Reading the interface of a minibinder against a DUF2790 protein

A protein surface that mixes greasy and charged side chains poses two problems at once: a binder must cover the nonpolar patches without stranding a charge away from water. The target here, a bacterial DUF2790 domain-containing protein, offered such a surface across its strands and loops, and the binder was a helical minibinder of 85 residues. All structures and binding outcomes described here came from computation, and none was measured.

Target sequence: MNVSKYLVAFVLLGGASFAQAKVSVEKLNEKYQNESTVTMREYAASTGKPAPLIRDYAYGMKIDVAKLVHTTKDISTCGNFKKIMSYEDSQGTLHSVRYTMQGQCVNQR

Starting binder: MSKKKKAIKKLRKQVIKIMKNEFIEKQSDVKKKVEKILKALEKVLSKKERRKVRKFMRFVRRFFSPRNILYIFEKLLQILEELEN

The predicted pose of the binder on its target:
Amino acid sequence: MNVSKYLVAFVLLGGASFAQAKVSVEKLNEKYQNESTVTMREYAASTGKPAPLIRDYAYGMKIDVAKLVHTTKDISTCGNFKKIMSYEDSQGTLHSVRYTMQGQCVNQR
Amino acid sequence: MSKKKKAIKKLRKQVIKIMKNEFIEKQSDVKKKVEKILKALEKVLSKKERRKVRKFMRFVRRFFSPRNILYIFEKLLQILEELEN
């Protein structure tokens, strides 16, 4: 099962253009953000709470996590990708925080 | 509740406290606190489960920086949730 995954990874790294790789990451960022929004809207409704807006993380932002509710998947890329962490704070209020993570390049280890 | 589940719940509470101190009170030395949590977690895990935790500990040691602190805490909370279940 995993042999084809290795072959695809080598082809993508060896042949992919920067423009194609960037578009693919941007589409996954958008897809996962939409999934987070839907999930948190449903969770908010089921708990009688306002659905959270997505805020971009900035240094110094207060992050009070009492219960982790949802996180988006990692994206396999050499470049940056977005993560959205959604949680209840100590008062039960729902939050969604988006931040940037640097990916791990395939042939670099 | 088993010993393992009780230990994991206690460690989760400690992680939440460390996050609150880091992101609200801006305390220093988060890397050492995270490593202490991961070492304590290893003590209550099976050999198979320790492998996942050790992989994450190598990531923390190699890639810890202010830019990825939130990711490190997110992953730590996810790992604790998965190991509890």
């Amino acid at each position: 099962m995993n042999v084809s995954k290795y072959l695809v990874a080598f082809v993508l790294l060896g042949g992919a253009s920067f423009a194609q790789a960037k578009v693919s990451v941007e589409k996954l960022n958008e897809k996962y953000q939409n999934e987070s929004t839907v999930t948190m809207r449903e969770y908010a409704a089921s708990t009688g709470k306002p659905a959270p807006l997505i805020r971009d993380y900035a240094y110094g932002m207060k992050i009070d996590v009492a219960k982790l509710v949802h996180t988006t998947k990692d994206i396999s890329t050499c470049g940056n990708f977005k993560k959205i962490m959604s949680y209840e704070d100590s008062q039960g209020t729902l939050h969604s925080v988006r931040y940037t993570m640097q990916g791990q390049c395939v042939n670099q280890r | 509740m088993s010993k393992k589940k009780k230990a994991i719940k206690k460690l989760r509470k400690q992680v939440i406290k460390i996050m609150k101190n880091e992101f609200i009170e801006k305390q220093s030395d988060v890397k050492k606190k995270v490593e202490k949590i991961l070492k304590a977690l290893e003590k209550v895990l099976s050999k198979k489960e320790r492998r996942k935790v050790r992989k994450f500990m190598r990531f923390v040691r190699r890639f810890f920086s202010p830019r990825n602190i939130l990711y490190i805490f997110e992953k730590l909370l996810q790992i604790l949730e998965e190991l509890e279940n």

In the starting model, the binder's first helix lay against the target's Tyr57 and the stretch from Lys62 to Ala66. Its fourth helix reached the target's Tyr57, Thr71, Asp74, Lys83, Met85, Tyr99 and Met101. A script chose replacements in the binder, and each variant was built on and compared with the incumbent, the best design so far.

The first variant combined lysine 20 to glutamate, arginine 67 to lysine, leucine 70 to phenylalanine and tyrosine 71 to leucine. Its predicted affinity stood far below the incumbent's, with no reliable pose. In the fourth helix, Leu70 had rested on the target's Tyr57, Met85 and Tyr99, while Tyr71 had packed broadly and hydrogen-bonded to the target's Asp74, a bond leucine cannot make. Lys20 and Arg67 had touched little or nothing, so the fourth helix was the likelier culprit, though no replacement was isolated.

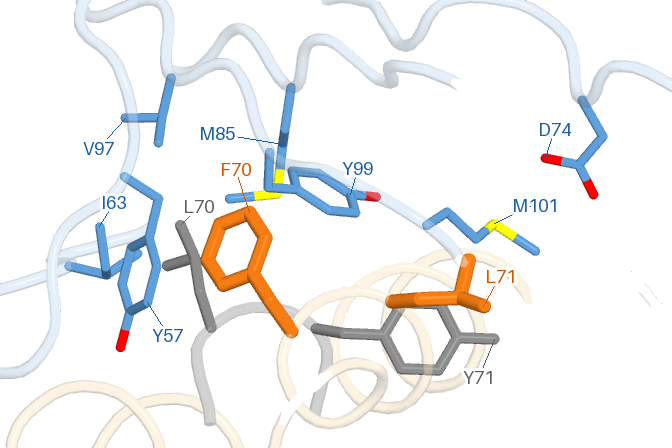
Leucine 70 to phenylalanine and tyrosine 71 to leucine, with old side chains gray, new ones orange and target residues, including Tyr57, Asp74, Met85 and Tyr99, blue. In every panel, a dashed line is a polar contact in that particular model; the discussion ignores those that don't recur across predictions.

Under leucine 77 to lysine, predicted binding was severely impaired, and the binder found no dependable placement. Leu77, in the fourth helix, had only grazed the target's Val65 and Leu68. A charge beside those nonpolar groups may have been costly, or the binder's own packing may have suffered.

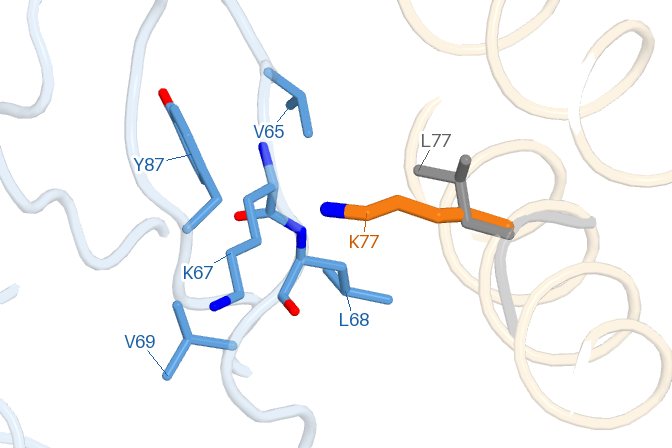
Leucine 77 to lysine, laid onto the earlier pose, near the target's Val65, Lys67 and Leu68.

Lysine 20 to histidine left predicted binding about where it was. This first-helix lysine had brushed the target's Asp64 and Ser90, and histidine brushed only Asp64, suggesting that little depended on it. The starting design remained the incumbent.

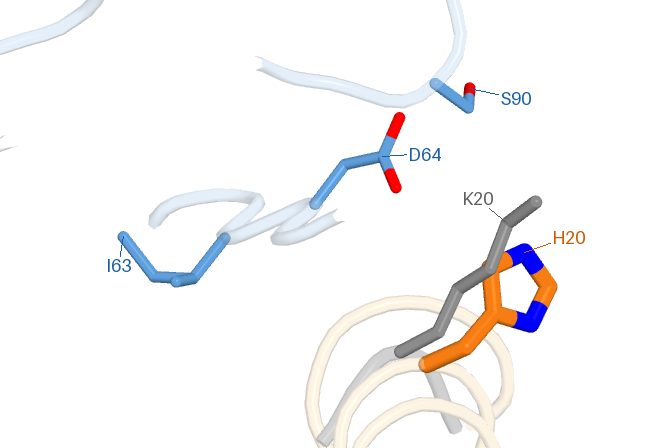
Lysine 20 to histidine beside the target's Ile63, Asp64 and Ser90.

Next came proline 66 to arginine, which greatly improved predicted binding and was carried forward. The proline, in the loop before the fourth helix, had made no steady contact, whereas arginine packed on the target's Tyr59. Arginine suits aromatic faces, and removing proline may also have freed the backbone. The first helix adjusted too: Lys20 settled on the target's Asp64, while Ile16, Phe23 and Ile24 lost contacts.

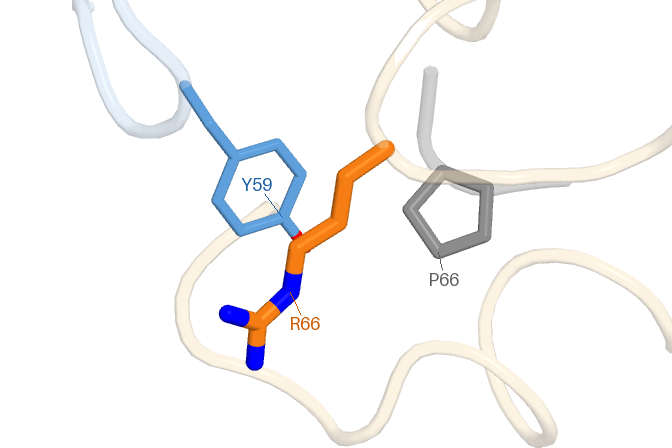
Proline 66 to arginine with the target's Tyr59.

Predicted affinity after glutamate 22 to glutamine stood level with the incumbent's. This first-helix position went from no steady contact to a faint touch on the target's Tyr57, and the replacement was not kept.

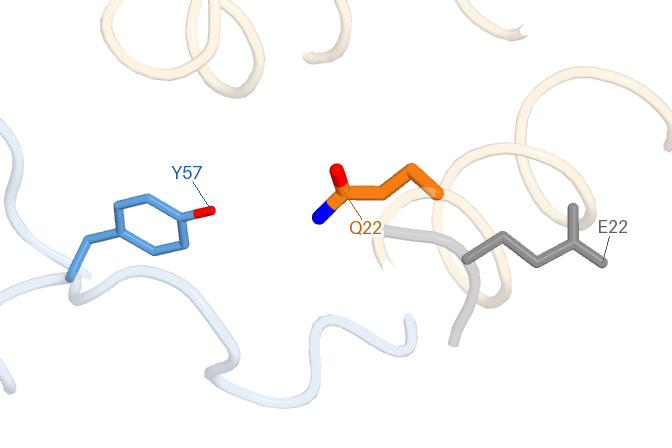
Glutamate 22 to glutamine near the target's Tyr57.

Under glutamine 27 to leucine, modelled binding was preserved. Neither side chain reached the target steadily from this loop, so the added nonpolar surface had nothing there to cover. The incumbent stayed.

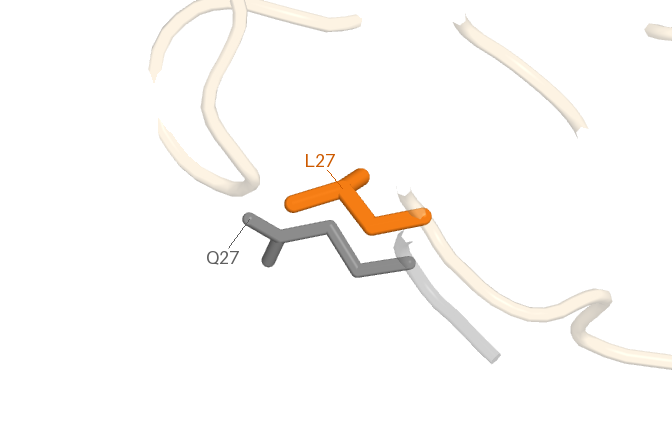
Glutamine 27 to leucine, with no target residue close enough to draw.

Methionine 19 to glutamine, arginine 66 to lysine, arginine 67 to histidine and tyrosine 71 to glycine together shifted predicted binding sharply for the worse, leaving no trustworthy pose. Met19 had packed on the target's Ile63 and Val65, a poor setting for a polar amide, and Arg66 on its Tyr59. Glycine erased the Tyr71 ring and tends to weaken helices. The blame could not be apportioned.

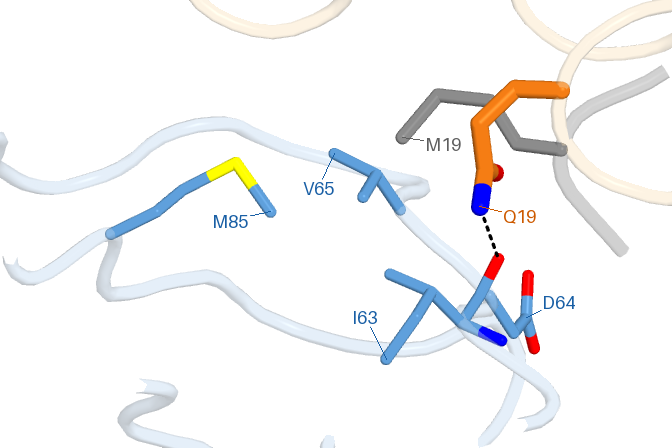
Methionine 19 to glutamine beside the target's Ile63, Val65 and Met85.

Then came glutamate 74 to tryptophan, which greatly worsened predicted binding and left the pose uncertain. From the fourth helix, Glu74 had packed on the target's Thr71 and Met85, formed a salt bridge with its Lys83 and hydrogen-bonded to its Tyr99. A bulky, neutral indole could hardly reproduce that arrangement.

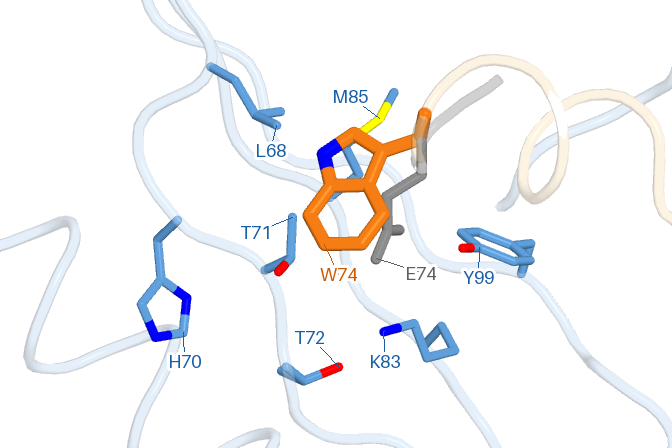
Glutamate 74 to tryptophan, laid onto the earlier pose, among the target's Thr71, Lys83, Met85 and Tyr99.

Predicted affinity after asparagine 68 to glycine stood below the incumbent's. This loop residue lost its packing on the target's Met101, and the pose shifted, bringing Leu70 onto the target's Ile63. The missing side chain or a floppier loop could have been responsible.

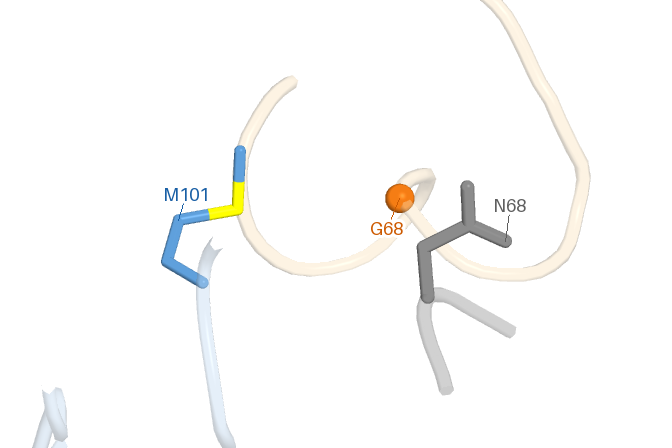
Asparagine 68 to glycine next to the target's Met101.

Under glutamate 74 to glutamine, predicted binding was heavily impaired. This was an informative comparison, because glutamine has nearly the same shape. It kept the packing on the target's Thr71 and Met85 and the hydrogen bond to Tyr99, but lost the salt bridge to Lys83. The binder's Lys75 also lost its salt bridge to the target's Asp74, and Asn68 left the target's Met101. The negative charge apparently held this region together.

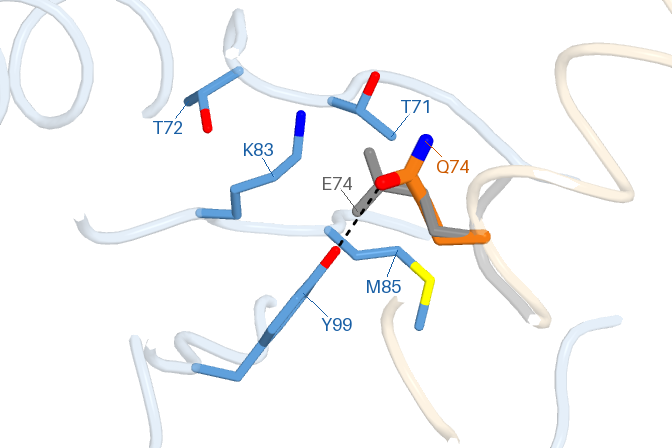
Glutamate 74 to glutamine with the target's Thr71, Lys83, Met85 and Tyr99.

Glutamate 74 to arginine shifted predicted binding very unfavorably, and no convincing pose emerged. It put a positive group where the target's Lys83 had met a negative one, presumably trading attraction for repulsion.

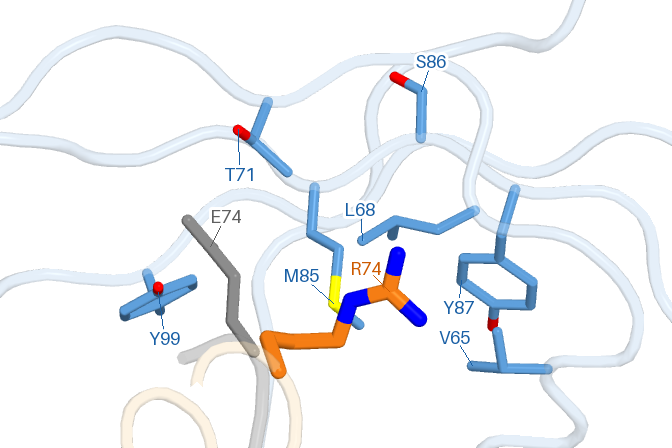
Glutamate 74 to arginine, laid onto the earlier pose, near the target's Thr71, Met85 and Tyr99.

Arginine 67 to isoleucine followed, and left predicted binding essentially alone. The loop arginine had skimmed the target's Thr100 and Gln102, whereas isoleucine packed on its Met101. Other contacts rearranged: Asn68 moved from the target's Met101 to Tyr99, Glu22 gained a hydrogen bond to its Tyr57, and Arg66 left its Tyr59. Gains and losses seemed to cancel, and the incumbent stayed.

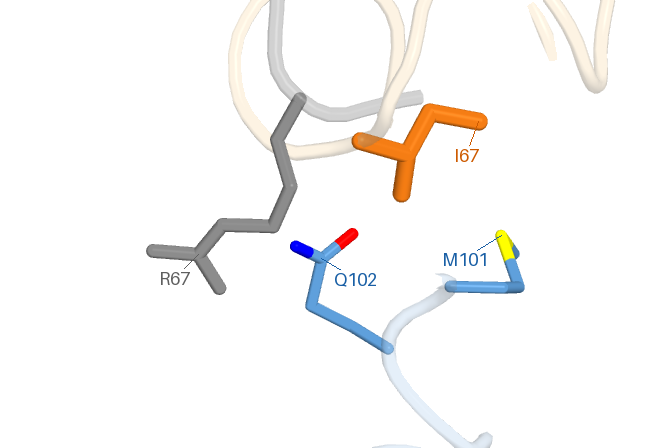
Arginine 67 to isoleucine, with the old binder laid onto the new pose, beside the target's Met101 and Gln102.

After lysine 20 to phenylalanine, phenylalanine 23 to serine, phenylalanine 63 to methionine and leucine 70 to phenylalanine, predicted affinity stood far below the incumbent's, without a reliable pose. Lys20 had by now formed a salt bridge with the target's Asp64, and Phe23 had packed on its Tyr59 and Gly60. Losing the charge, losing the ring or crowding position 70 could each have hurt.

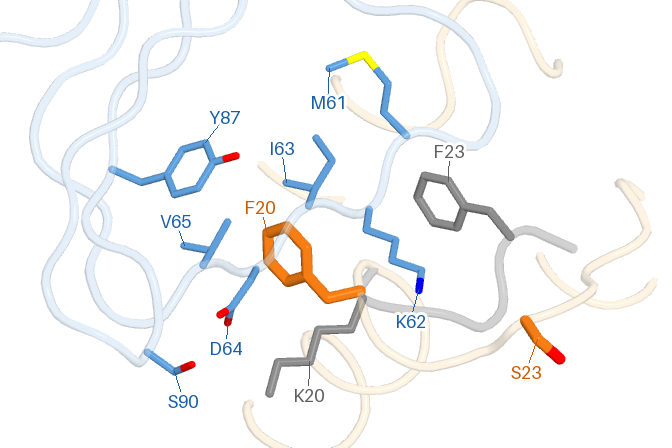
Lysine 20 to phenylalanine and phenylalanine 23 to serine, laid onto the earlier pose, along the target's Met61 to Val65.

Under methionine 19 to phenylalanine, isoleucine 69 to leucine, tyrosine 71 to isoleucine and glutamate 74 to serine, predicted binding was badly impaired, with no settled pose. The Glu74 salt bridge and the Tyr71 hydroxyl were both removed. Given the glutamine result, losing that charge might have sufficed, so little could be learned about the other positions.

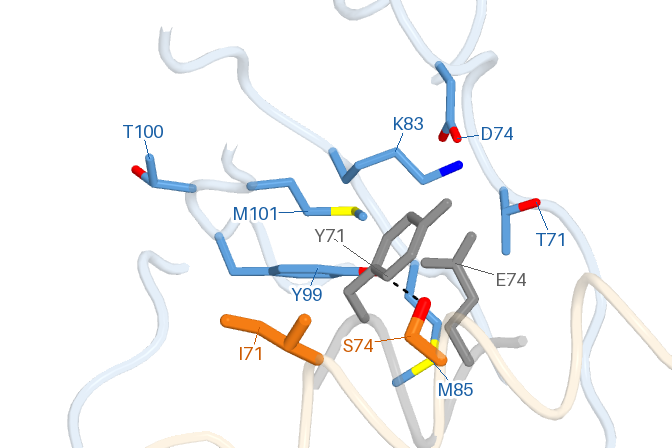
Glutamate 74 to serine and tyrosine 71 to isoleucine near the target's Asp74, Lys83, Tyr99 and Met101.

Isoleucine 16 to valine, phenylalanine 63 to tyrosine, glutamine 78 to glutamate and glutamate 81 to glutamine together shifted predicted binding favorably, and all were carried forward. Val16 in the first helix and Tyr63 in the third turned faint touches into packing on the target's Val65 and Gln104, respectively. In the fourth helix, Glu78 retained the hydrogen bond to the target's Thr71 and packed on it and Leu68. Gln81 packed on that leucine and hydrogen-bonded to its backbone, which suits an amide that can both donate and accept. No single replacement could claim the gain.

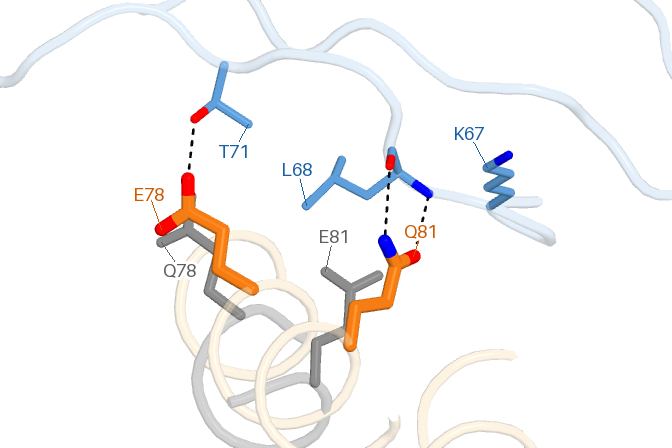
Glutamine 78 to glutamate and glutamate 81 to glutamine by the target's Lys67, Leu68 and Thr71.

Next was glutamate 74 to tyrosine, which greatly worsened predicted binding and gave no credible pose. A hydroxyl can hydrogen-bond, but this one came on a large ring and offered no charge to the target's Lys83.

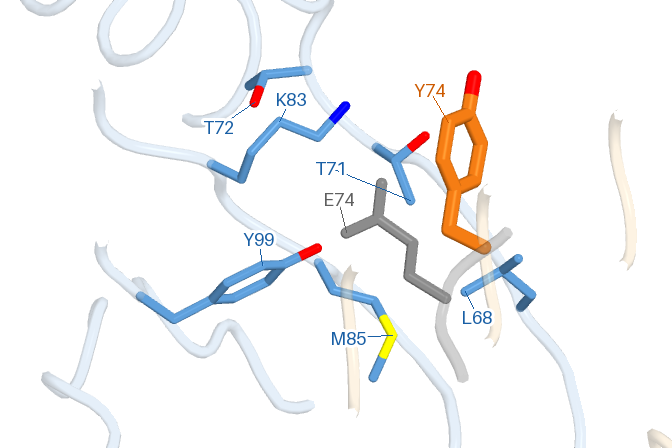
Glutamate 74 to tyrosine among the target's Thr71, Lys83, Met85 and Tyr99.

Predicted affinity after leucine 38 to isoleucine stood above the incumbent's, and the replacement was kept. Neither side chain touched the target steadily from the second helix, so the contacts did not explain the gain.

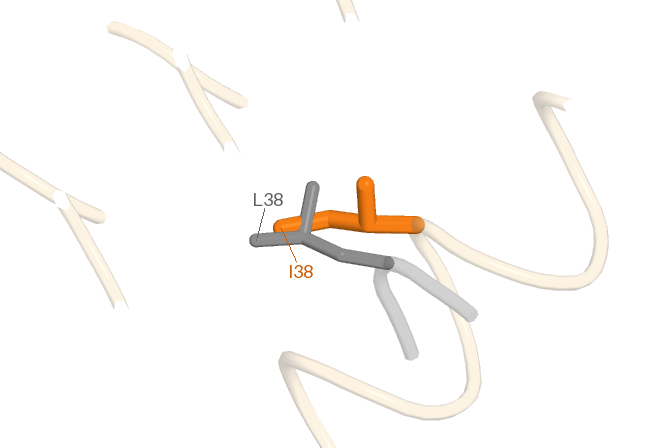
Leucine 38 to isoleucine, with no target residue near enough to draw.

Under leucine 70 to methionine, predicted binding was impaired. Methionine still packed on the target's Tyr57 and Tyr99 but no longer on Met85, suggesting that branched leucine filled this nonpolar patch better than a flexible, unbranched chain.

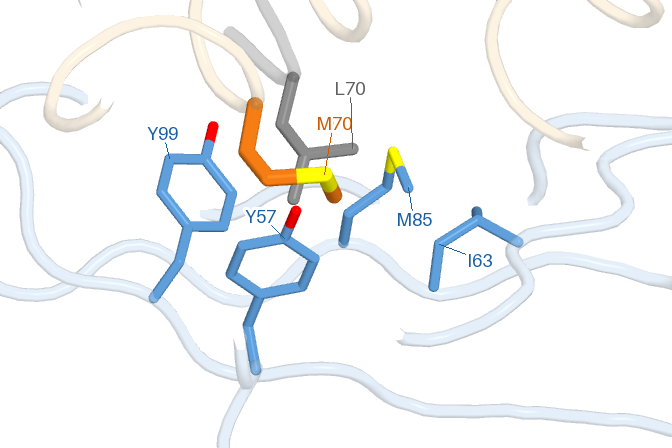
Leucine 70 to methionine with the target's Tyr57, Ile63, Met85 and Tyr99.

The best design therefore carried Val16, Ile38, Tyr63, Arg66, Glu78 and Gln81. Its predicted binding was far better than the starting design's, and its interface was modelled with confidence.

Final binder: MSKKKKAIKKLRKQVVKIMKNEFIEKQSDVKKKVEKIIKALEKVLSKKERRKVRKFMRFVRRYFSRRNILYIFEKLLEILQELEN

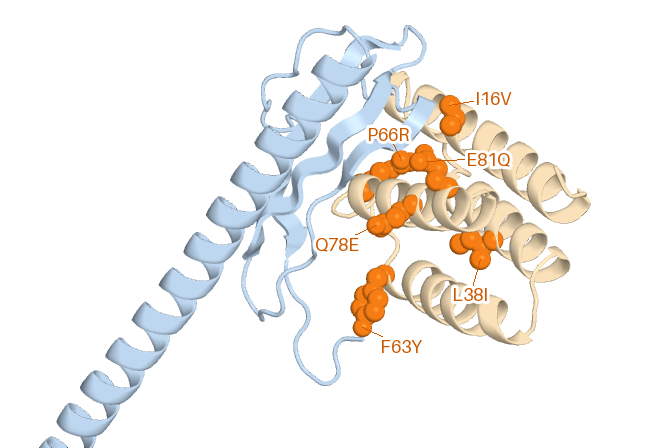
The final complex, with the target pale blue, the binder pale orange and side chains that differ from the start as orange spheres.

The predictions favored an interface carried by the binder's fourth helix. Above all they favored glutamate at binder position 74, paired with the target's Lys83 and Tyr99; neutral, aromatic and positive substitutes all fared far worse. They also favored leucine at 70 against the target's Tyr57, Met85 and Tyr99, and leucine over lysine at 77, beside its Val65. Tyr71 and Lys75 engaged the target's Asp74, although neither was tested alone.

Around that core, the predictions favored asparagine over glycine at binder position 68 and arginine over proline at 66, though Arg66 no longer packed on the target's Tyr59 in the final model. Polar Glu78 and Gln81, met by the target's Thr71 and Leu68, and nonpolar Val16, Met19 and Phe23 completed the favored design without being isolated. Binder positions 20, 22, 27 and 67 each tolerated a replacement. The things to avoid were losing the negative charge at 74, putting a charge at 77 and giving up the close fit at 70.